# A nanobody against a CARD domain-containing protein

Our target was a CARD domain-containing protein.

Target sequence: MDQRARSYLLQNRQALESDIKTSYIMDHMIADDTLTVMEEEKVKAQTTQKERAAMLLKLIIAKDNYAYISFYNALQQEGYKDLAALLQDGLPIISPSNKNNSEDGITSYG

Starting nanobody, numbered sequentially rather than by an antibody scheme: QVQLQESGGGLVQAGGSLRLSCAASGSSISSKIVGWYRQAPGKQREFVAISFKTVIRYAGSVKGRFTISRDNAKNTVYLQMNSLEPEDTAVYYCNVATRYSQYWGQGTQVTVSA

Here is the predicted structure of the unmutated complex.
């Protein structure tokens, strides 16, 4: 996950953890193959709403740029407009050229 | 597996508009990230716009002038390009992506004359 995207999740962690009910958010993320059923079970194993939200965020932060976008969409679809607004400027760009070809472009010539 | 076919490119004067289309076949795009990229001669392919369900993001250079949209019933992605500038001249590529794979169209040429 891009450092900017990760920073937006971390900066807003307390608001996300206090406000999110995870079950419908996870349904969206499973439907688009971002979250696995095993990961959903890890979240559901937590006792409180705040602990479930914290576990979900921990899983998302460890993933890729697609996970940030999937989570943002889930927040919008479940009506978490204020939380989505906090994350809007952190949305990463999905680019094939983000894969580092620096060996070809930087080190290959010099 | 997804096949992509772009259309709608052409020659237009500065200040004009074009609408690009990208028809997808082989799989539904409703659950996938779709986007537009462009490549001018001698430059690397650059990001233009992406769409995923309710999520939309644009490159800064096109924000406010270009609009990405989709019609899931037609399995088609659009790029409405307004207020075109000569710097927008490029081959425009449609992209469909999942976490595991990416698919590209053949590209459509957009040429903006002064």
């Amino acid at each position: 996950m891009d450092q900017r995207a990760r920073s937006y999740l971390l900066q807003n962690r307390q608001a996300l953890e206090s406000d999110i009910k995870t079950s419908y958010i996870m349904d969206h993320m499973i439907a688009d193959d971002t979250l696995t059923v095993m990961e959903e079970e890890k979240v559901k194993a937590q006792t409180t709403q705040k602990e479930r939200a914290a576990m979900l965020l921990k899983l998302i932060i460890a993933k890729d740029n697609y996970a940030y976008i999937s989570f943002y969409n889930a927040l919008q679809q479940e009506g978490y407009k204020d939380l989505a607004a906090l994350l809007q400027d952190g949305l990463p760009i999905i680019s094939p050229s983000n894969k580092n070809n620096s060996e070809d472009g930087i080190t290959s010539y010099g | 597996q997804v096949q992509l076919q772009e259309s709608g490119g052409g020659l237009v004067q500065a200040g004009g508009s074009l609408r690009l289309s990208c028809a997808a076949s082989g799989s539904s795009i409703s659950s996938k990230i779709v986007g537009w990229y462009r490549q001018a001669p001698g430059k690397q392919r650059e990001f233009v716009a992406i769409s995923f369900k309710t999520v939309i993001r644009y490159a800064g250079s096109v924000k406010g002038r270009f609009t990405i949209s989709r019609d899931n019933a037609k399995n088609t992605v659009y790029l409405q390009m307004n207020s075109l500038e000569p710097e927008d001249t490029a081959v425009y590529y449609c992209n469909v992506a999942t976490r595991y794979s990416q698919y590209w169209g053949q590209g459509t040429q957009v040429t903006v004359s002064a």

Every structure and binding effect described here was a computational prediction, not a measurement.

## The CDR2 and CDR3 loops

We began with F52Y, in the binder's CDR2. The variant's affinity for the target was estimated to be close to that of the starting design, which remained the incumbent. F52 had rested against the target's D32, I69, S70 and N73. Tyrosine, with its extra hydroxyl, hydrogen-bonded to D32 but kept only the packing on I69, so the new bond may simply have offset the lost contact.

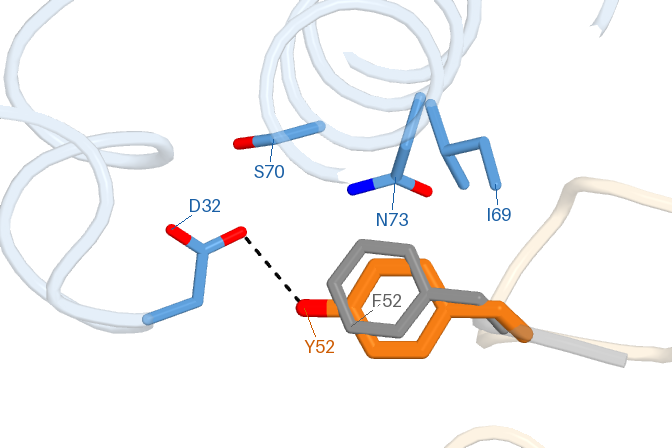
F52Y, with the old side chain in gray, the new one in orange, and target residues D32, I69, S70 and N73 in blue. Each close-up shows one of several predicted models, with close polar atoms joined by dashes; some don't hold up in repeat predictions, and the text doesn't count them.

The second round tried Y100A in CDR3. The modelled interaction kept about the strength of the incumbent's, and the change was not carried forward. Y100 had only grazed the target's D33, and alanine made no lasting contact. Removing a whole ring with so little effect suggested that it had contributed little.

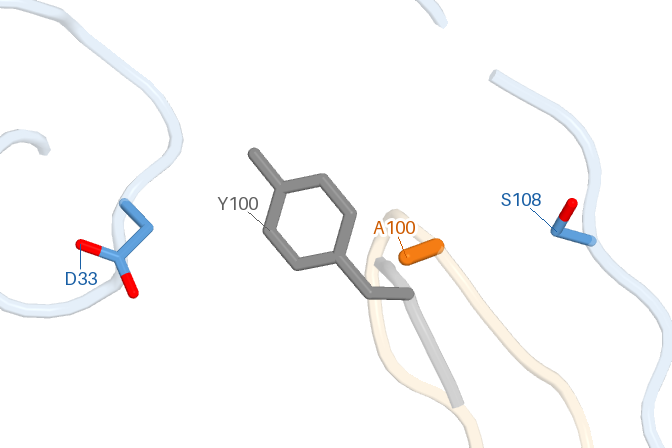
Y100A, shown with target residues D33 and S108.

Next came F52Y together with R99L in CDR3: predicted binding was down against the incumbent, and the pair was dropped. The variant could not be placed reliably on the target, so we had only the old contacts to go on. Binder R99 had formed a salt bridge with the target's D64, hydrogen-bonded to the backbone of T34 and leaned on Y66. Leucine's side chain could supply neither charge nor hydrogen bonds. Since F52Y alone had been neutral, R99L was the likelier cause.

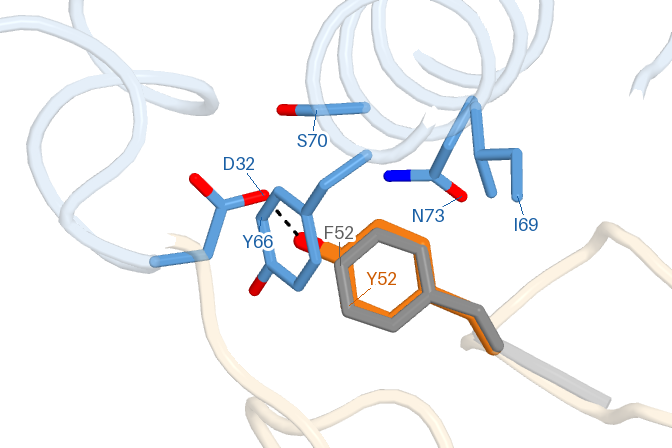
F52Y, one of this round's changes, with target residues D32, Y66, I69, S70 and N73.

With K53T, V55Y and R99N introduced, the binder's computed affinity fell far below the incumbent's. Again, no trustworthy pose emerged. In the incumbent, K53 lay against the target's N73, and V55 sat among the target's I69, Y72, N73 and L91. Tyrosine may have been too bulky there, and the short, neutral asparagine could not have replaced R99's salt bridge. We could not divide the blame among the three, and none was kept.

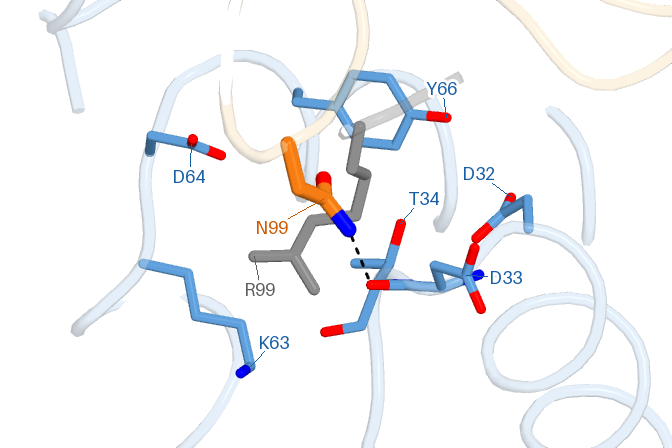
R99N, shown with target residues D32, D33, T34, K63, D64 and Y66.

Round five paired F52R with R57H, both in CDR2. This variant's affinity was estimated to be far lower than that of the incumbent, and it too lacked a dependable pose. F52R put a flexible, charged chain where a flat ring had packed, while R57H shortened a side chain that had reached the backbone of the target's L91. Either could have mattered. The starting design stayed in place.

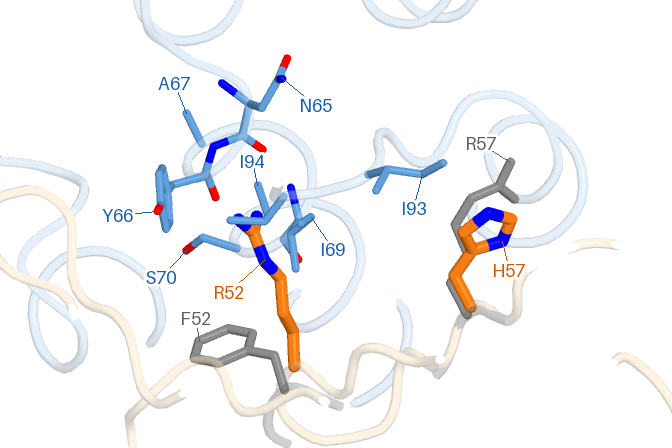
F52R and R57H laid onto the earlier design's pose, with target residues including Y66, I69, S70, I93 and I94.

Then came T54V, also in CDR2. The interaction was predicted to gain strength, and this variant became the incumbent. Threonine had hydrogen-bonded to the target's N73 and Q76 and packed against Q76 and Q77. Valine, similar in shape but with a methyl in place of the hydroxyl, gave up the side-chain bonds, kept the backbone bond to N73, and packed against N73 and Q77. The backbone of binder S31 also gained a hydrogen bond to the target's Y66. Perhaps the hydroxyl's bonds had not repaid the cost of taking it out of water.

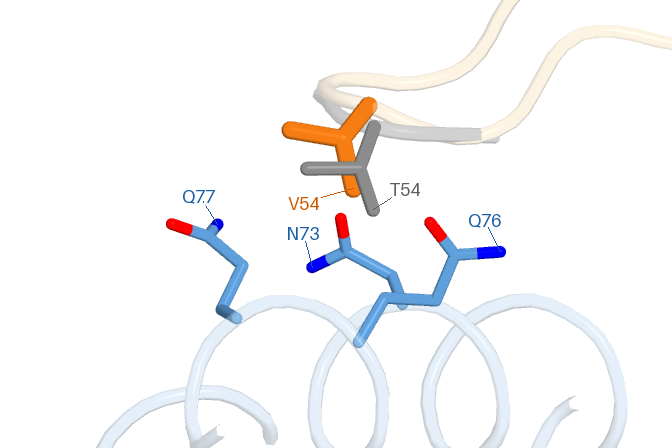
T54V, shown with target residues N73, Q76 and Q77.

## Along the target's loop from L91 to S97

Round seven put I33L in CDR1, I50F in CDR2 and Q102E in CDR3: predicted binding was up by a wide margin, and all three joined T54V in the new incumbent. I50 had scarcely reached the target's I69 and P92, whereas the larger phenylalanine packed against I69 and I93. Binder position 33 traded the target's Y66 for I69 while keeping I94. Position 102 left the target's I94, moved its hydrogen bond from the backbone of S95 to that of S97, and packed there too. Binder K53 also gained a salt bridge with the target's D32. Better coverage of the target's isoleucines was a plausible explanation, but no change was tested alone.

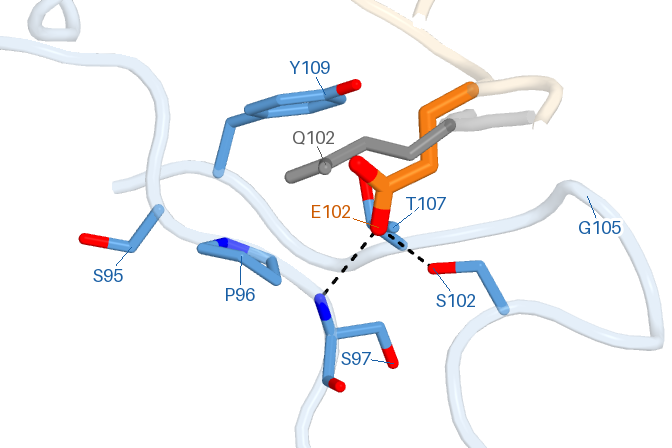
Q102E, shown with target residues including S95, P96 and S97.

With R57P in CDR2 and S101N in CDR3, the expected affinity fell, and the incumbent stood. R57 had packed against the target's L91 and hydrogen-bonded to its backbone. Proline, which restricts the chain and has no hydrogen to donate, held no stable contact, and binder Y37 lost its packing on the target's P96. Position 101 had no consistent contact before or after, so suspicion fell mainly on the proline.

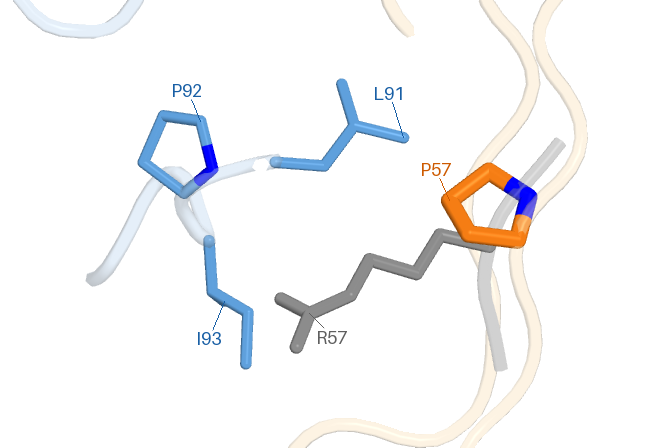
R57P, shown with target residues L91, P92 and I93.

## The acidic patch around the target's D64

Round nine made the single change R99K. The variant's affinity was estimated to be lower than the incumbent's, so arginine stayed. R99 had packed against the target's T34 and Y66 and formed the salt bridge with D64. Lysine lost all of that, yet remained near the like charge of the target's K63. Positive charge alone was apparently not enough: the site seemed to need the reach and broad, flat tip of arginine.

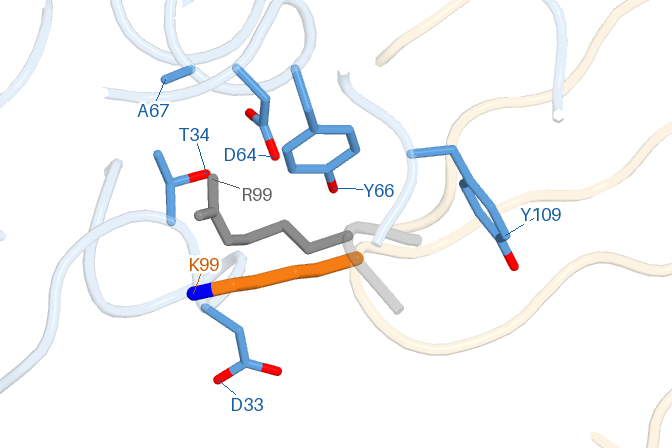
R99K, shown with target residues including D33, T34, D64 and Y66.

## The helix around the target's N73, and its flanks

Back in CDR2, the next change was V55A. The modelled interaction lost strength against the incumbent, and the change was discarded. Valine had touched the target's Y72, N73 and L91, and the smaller alanine no longer reached L91. The pose shifted as well, costing the K53 salt bridge and the packing of binder Y37 and F50 on the target's P96 and I93, respectively. A branched side chain here may have helped seat the binder across both helix and loop.

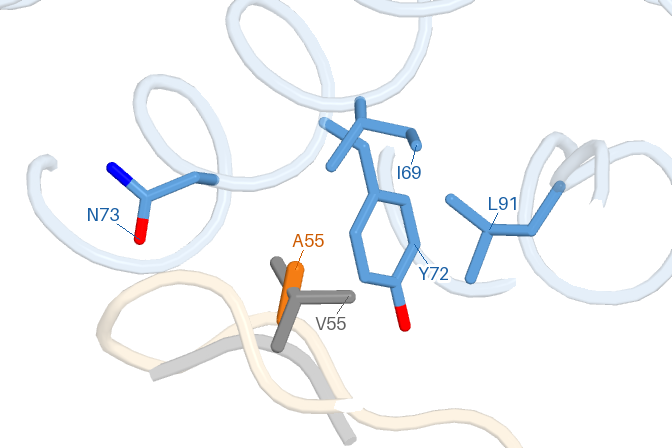
V55A, shown with target residues I69, Y72, N73 and L91.

Then K53H and V55T went onto the binder: computed binding was up, and the pair was carried into a new incumbent. Threonine, branched like valine, kept the packing on the target's Y72, N73 and L91 and added hydrogen bonds to N73 and Q76. Histidine stayed against N73 but gave up the salt bridge to the target's D32. The binder moved, and its R57 picked up the target's I93. Adding polar bonds without losing shape could have explained the gain, although the two changes were not separated.

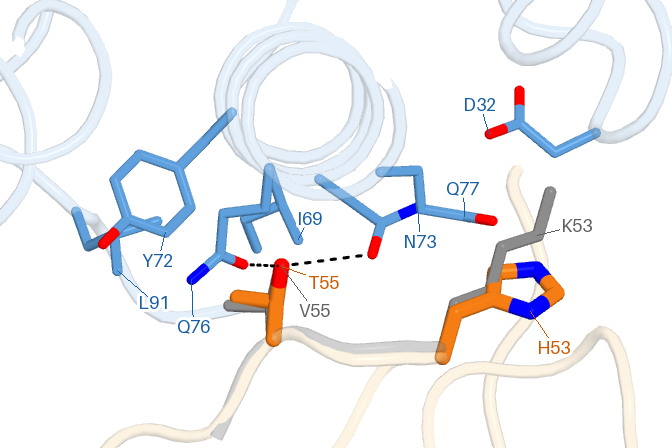
V55T and K53H, shown with target residues including D32, Y72, N73, Q76 and L91.

With R57L and S101F introduced, the predicted affinity held roughly steady, and the incumbent was retained. Leucine still packed against the target's L91 but lost the bond to its backbone. In a shifted pose, binder positions 57 and 50 both let go of the target's I93, and F101 found no regular partner. Set beside the proline result, this hinted that touching L91 mattered more than hydrogen-bonding to it.

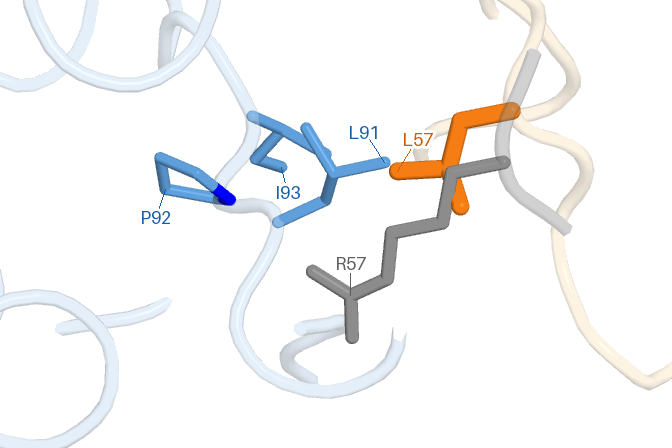
R57L, shown with target residues L91, P92 and I93.

Round thirteen tested F52L alone. Its affinity was estimated to be far lower than that of the incumbent, and phenylalanine stayed. By now F52 lay across the target's D32, Y66, I69, S70 and N73. Leucine reached only I69 and N73, and the pose moved. Both side chains are hydrophobic, so the difference probably lay in the broad, flat face of the ring.

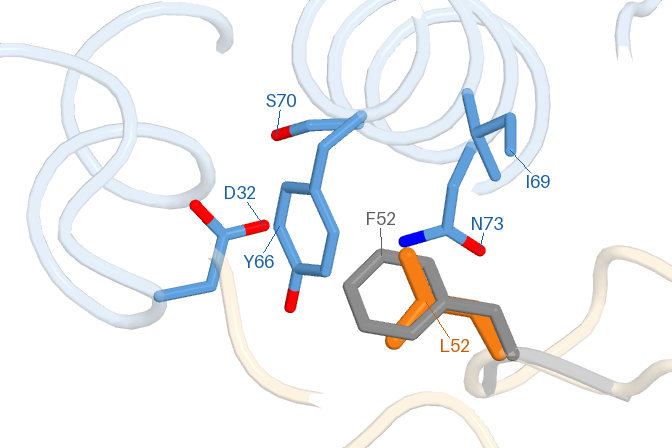
F52L, shown with target residues D32, Y66, I69, S70 and N73.

The following round combined F52Y with V54S. The interaction was predicted to lose a great deal of strength against the incumbent, and neither change was kept. Tyrosine retained most of the ring's packing and again hydrogen-bonded to the target's D32. Serine, however, only brushed the target's N73 and Q77, where valine had made a backbone bond to N73 and packed against Q76 and Q77. The pose shifted, and binder T55 lost its own bond to N73. Tyrosine's earlier neutrality pointed toward serine as the cause, though that test had used a different incumbent.

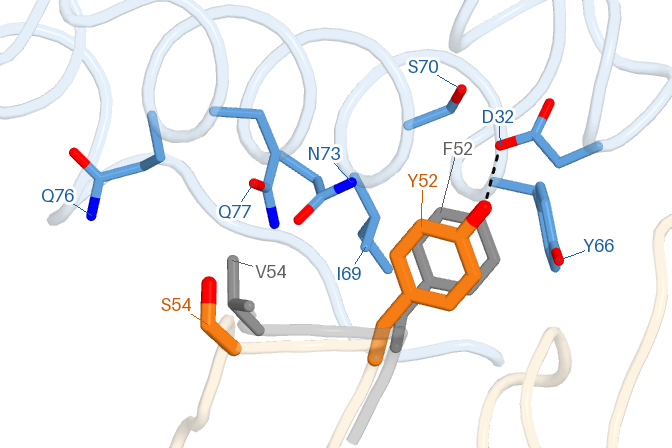
F52Y and V54S, shown with target residues including D32, Y66, I69, N73, Q76 and Q77.

Next were S31R in CDR1, V54A in CDR2 and Y103N in CDR3: modelled binding was sharply down, leaving the incumbent in place. Alanine preserved the backbone bond to the target's N73 but lost the packing on Q76 and Q77, and binder T55 again lost its bond to N73. Position 31 remained at the fringe of the interface, and position 103 had no persistent contact either way. The smaller side chain at 54 was the most visible explanation, without ruling out the others.

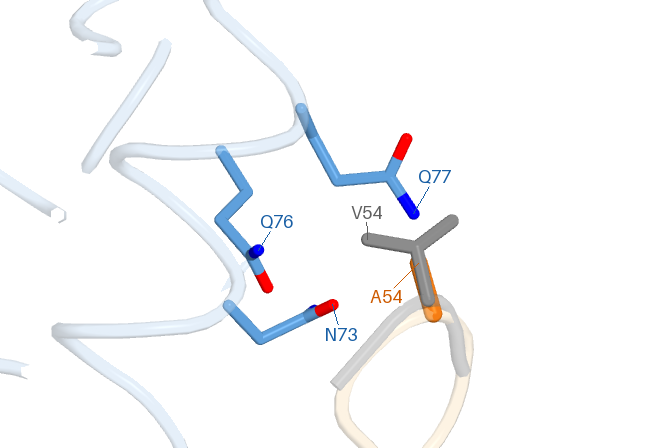
V54A, shown with target residues N73, Q76 and Q77.

With F52W, R99K and Y100G introduced, the computed affinity fell steeply from the incumbent's, and the set was rejected. Tryptophan covered much the same target surface as phenylalanine and made a backbone bond to N73, but the pose shifted. Binder V54 lost its bond to N73, and F50 and R57 came off the target's I93. K99 packed only against the target's D33, with no salt bridge to D64, while glycine made no stable contact and may have loosened CDR3. R99K had already been unfavorable alone, so we could not pin this loss on tryptophan.

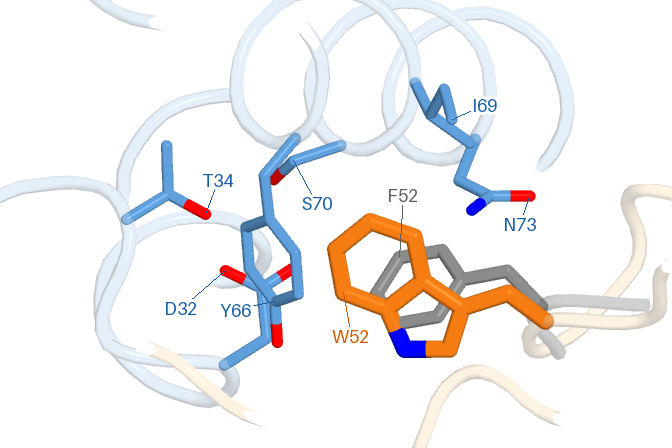
F52W, shown with target residues D32, T34, Y66, I69, S70 and N73.

## The interface as a whole

The best design was the incumbent from round eleven, carrying I33L, I50F, K53H, T54V, V55T and Q102E. It was predicted to bind far better than the starting nanobody, and its interface was modelled with confidence.

Final sequence: QVQLQESGGGLVQAGGSLRLSCAASGSSISSKLVGWYRQAPGKQREFVAFSFHVTIRYAGSVKGRFTISRDNAKNTVYLQMNSLEPEDTAVYYCNVATRYSEYWGQGTQVTVSA

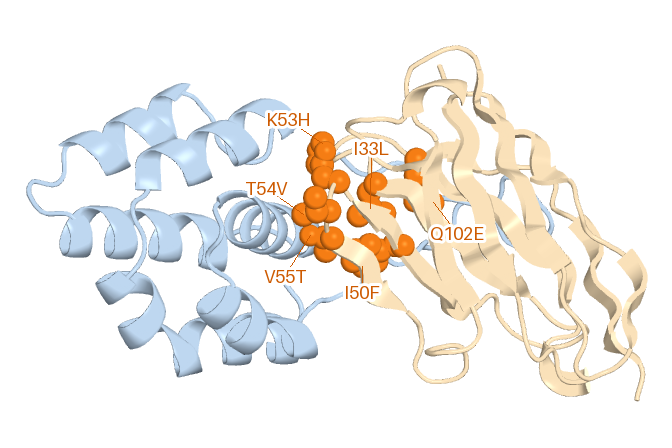
The whole final complex, with the target in pale blue, the binder in pale orange, and side chains that differ from the start as orange spheres.

So what did this target want from a binder? The predictions favored a CDR2 fitted closely to the target's helix around N73. That meant phenylalanine at binder position 52, with tyrosine tolerated in the starting design. It meant valine at 54, against the target's Q76 and Q77, and a small branched residue at 55, where threonine did best in the company of H53. In CDR3, they favored arginine at 99, paired with the target's D64.

They also favored, as part of a set with E102, the hydrophobic binder residues L33 and F50 against the target's I69, with F50 extending to I93. Position 57 seemed to need a side chain able to pack on the target's L91. Framework residues Y37, F47 and W104 met the target's loop from I93 to P96 but were never varied, while binder positions 100 and 101 appeared to matter little.

The predictions argued directly against leucine at 52, alanine at 55 and lysine at 99. Less directly, because the changes came in combinations, they argued against arginine at 52, serine or alanine at 54, tyrosine at 55, proline at 57, and leucine or asparagine at 99. At the key positions, they favored side chains with the shape to fit, and keeping charge or hydrophobicity alone was not enough.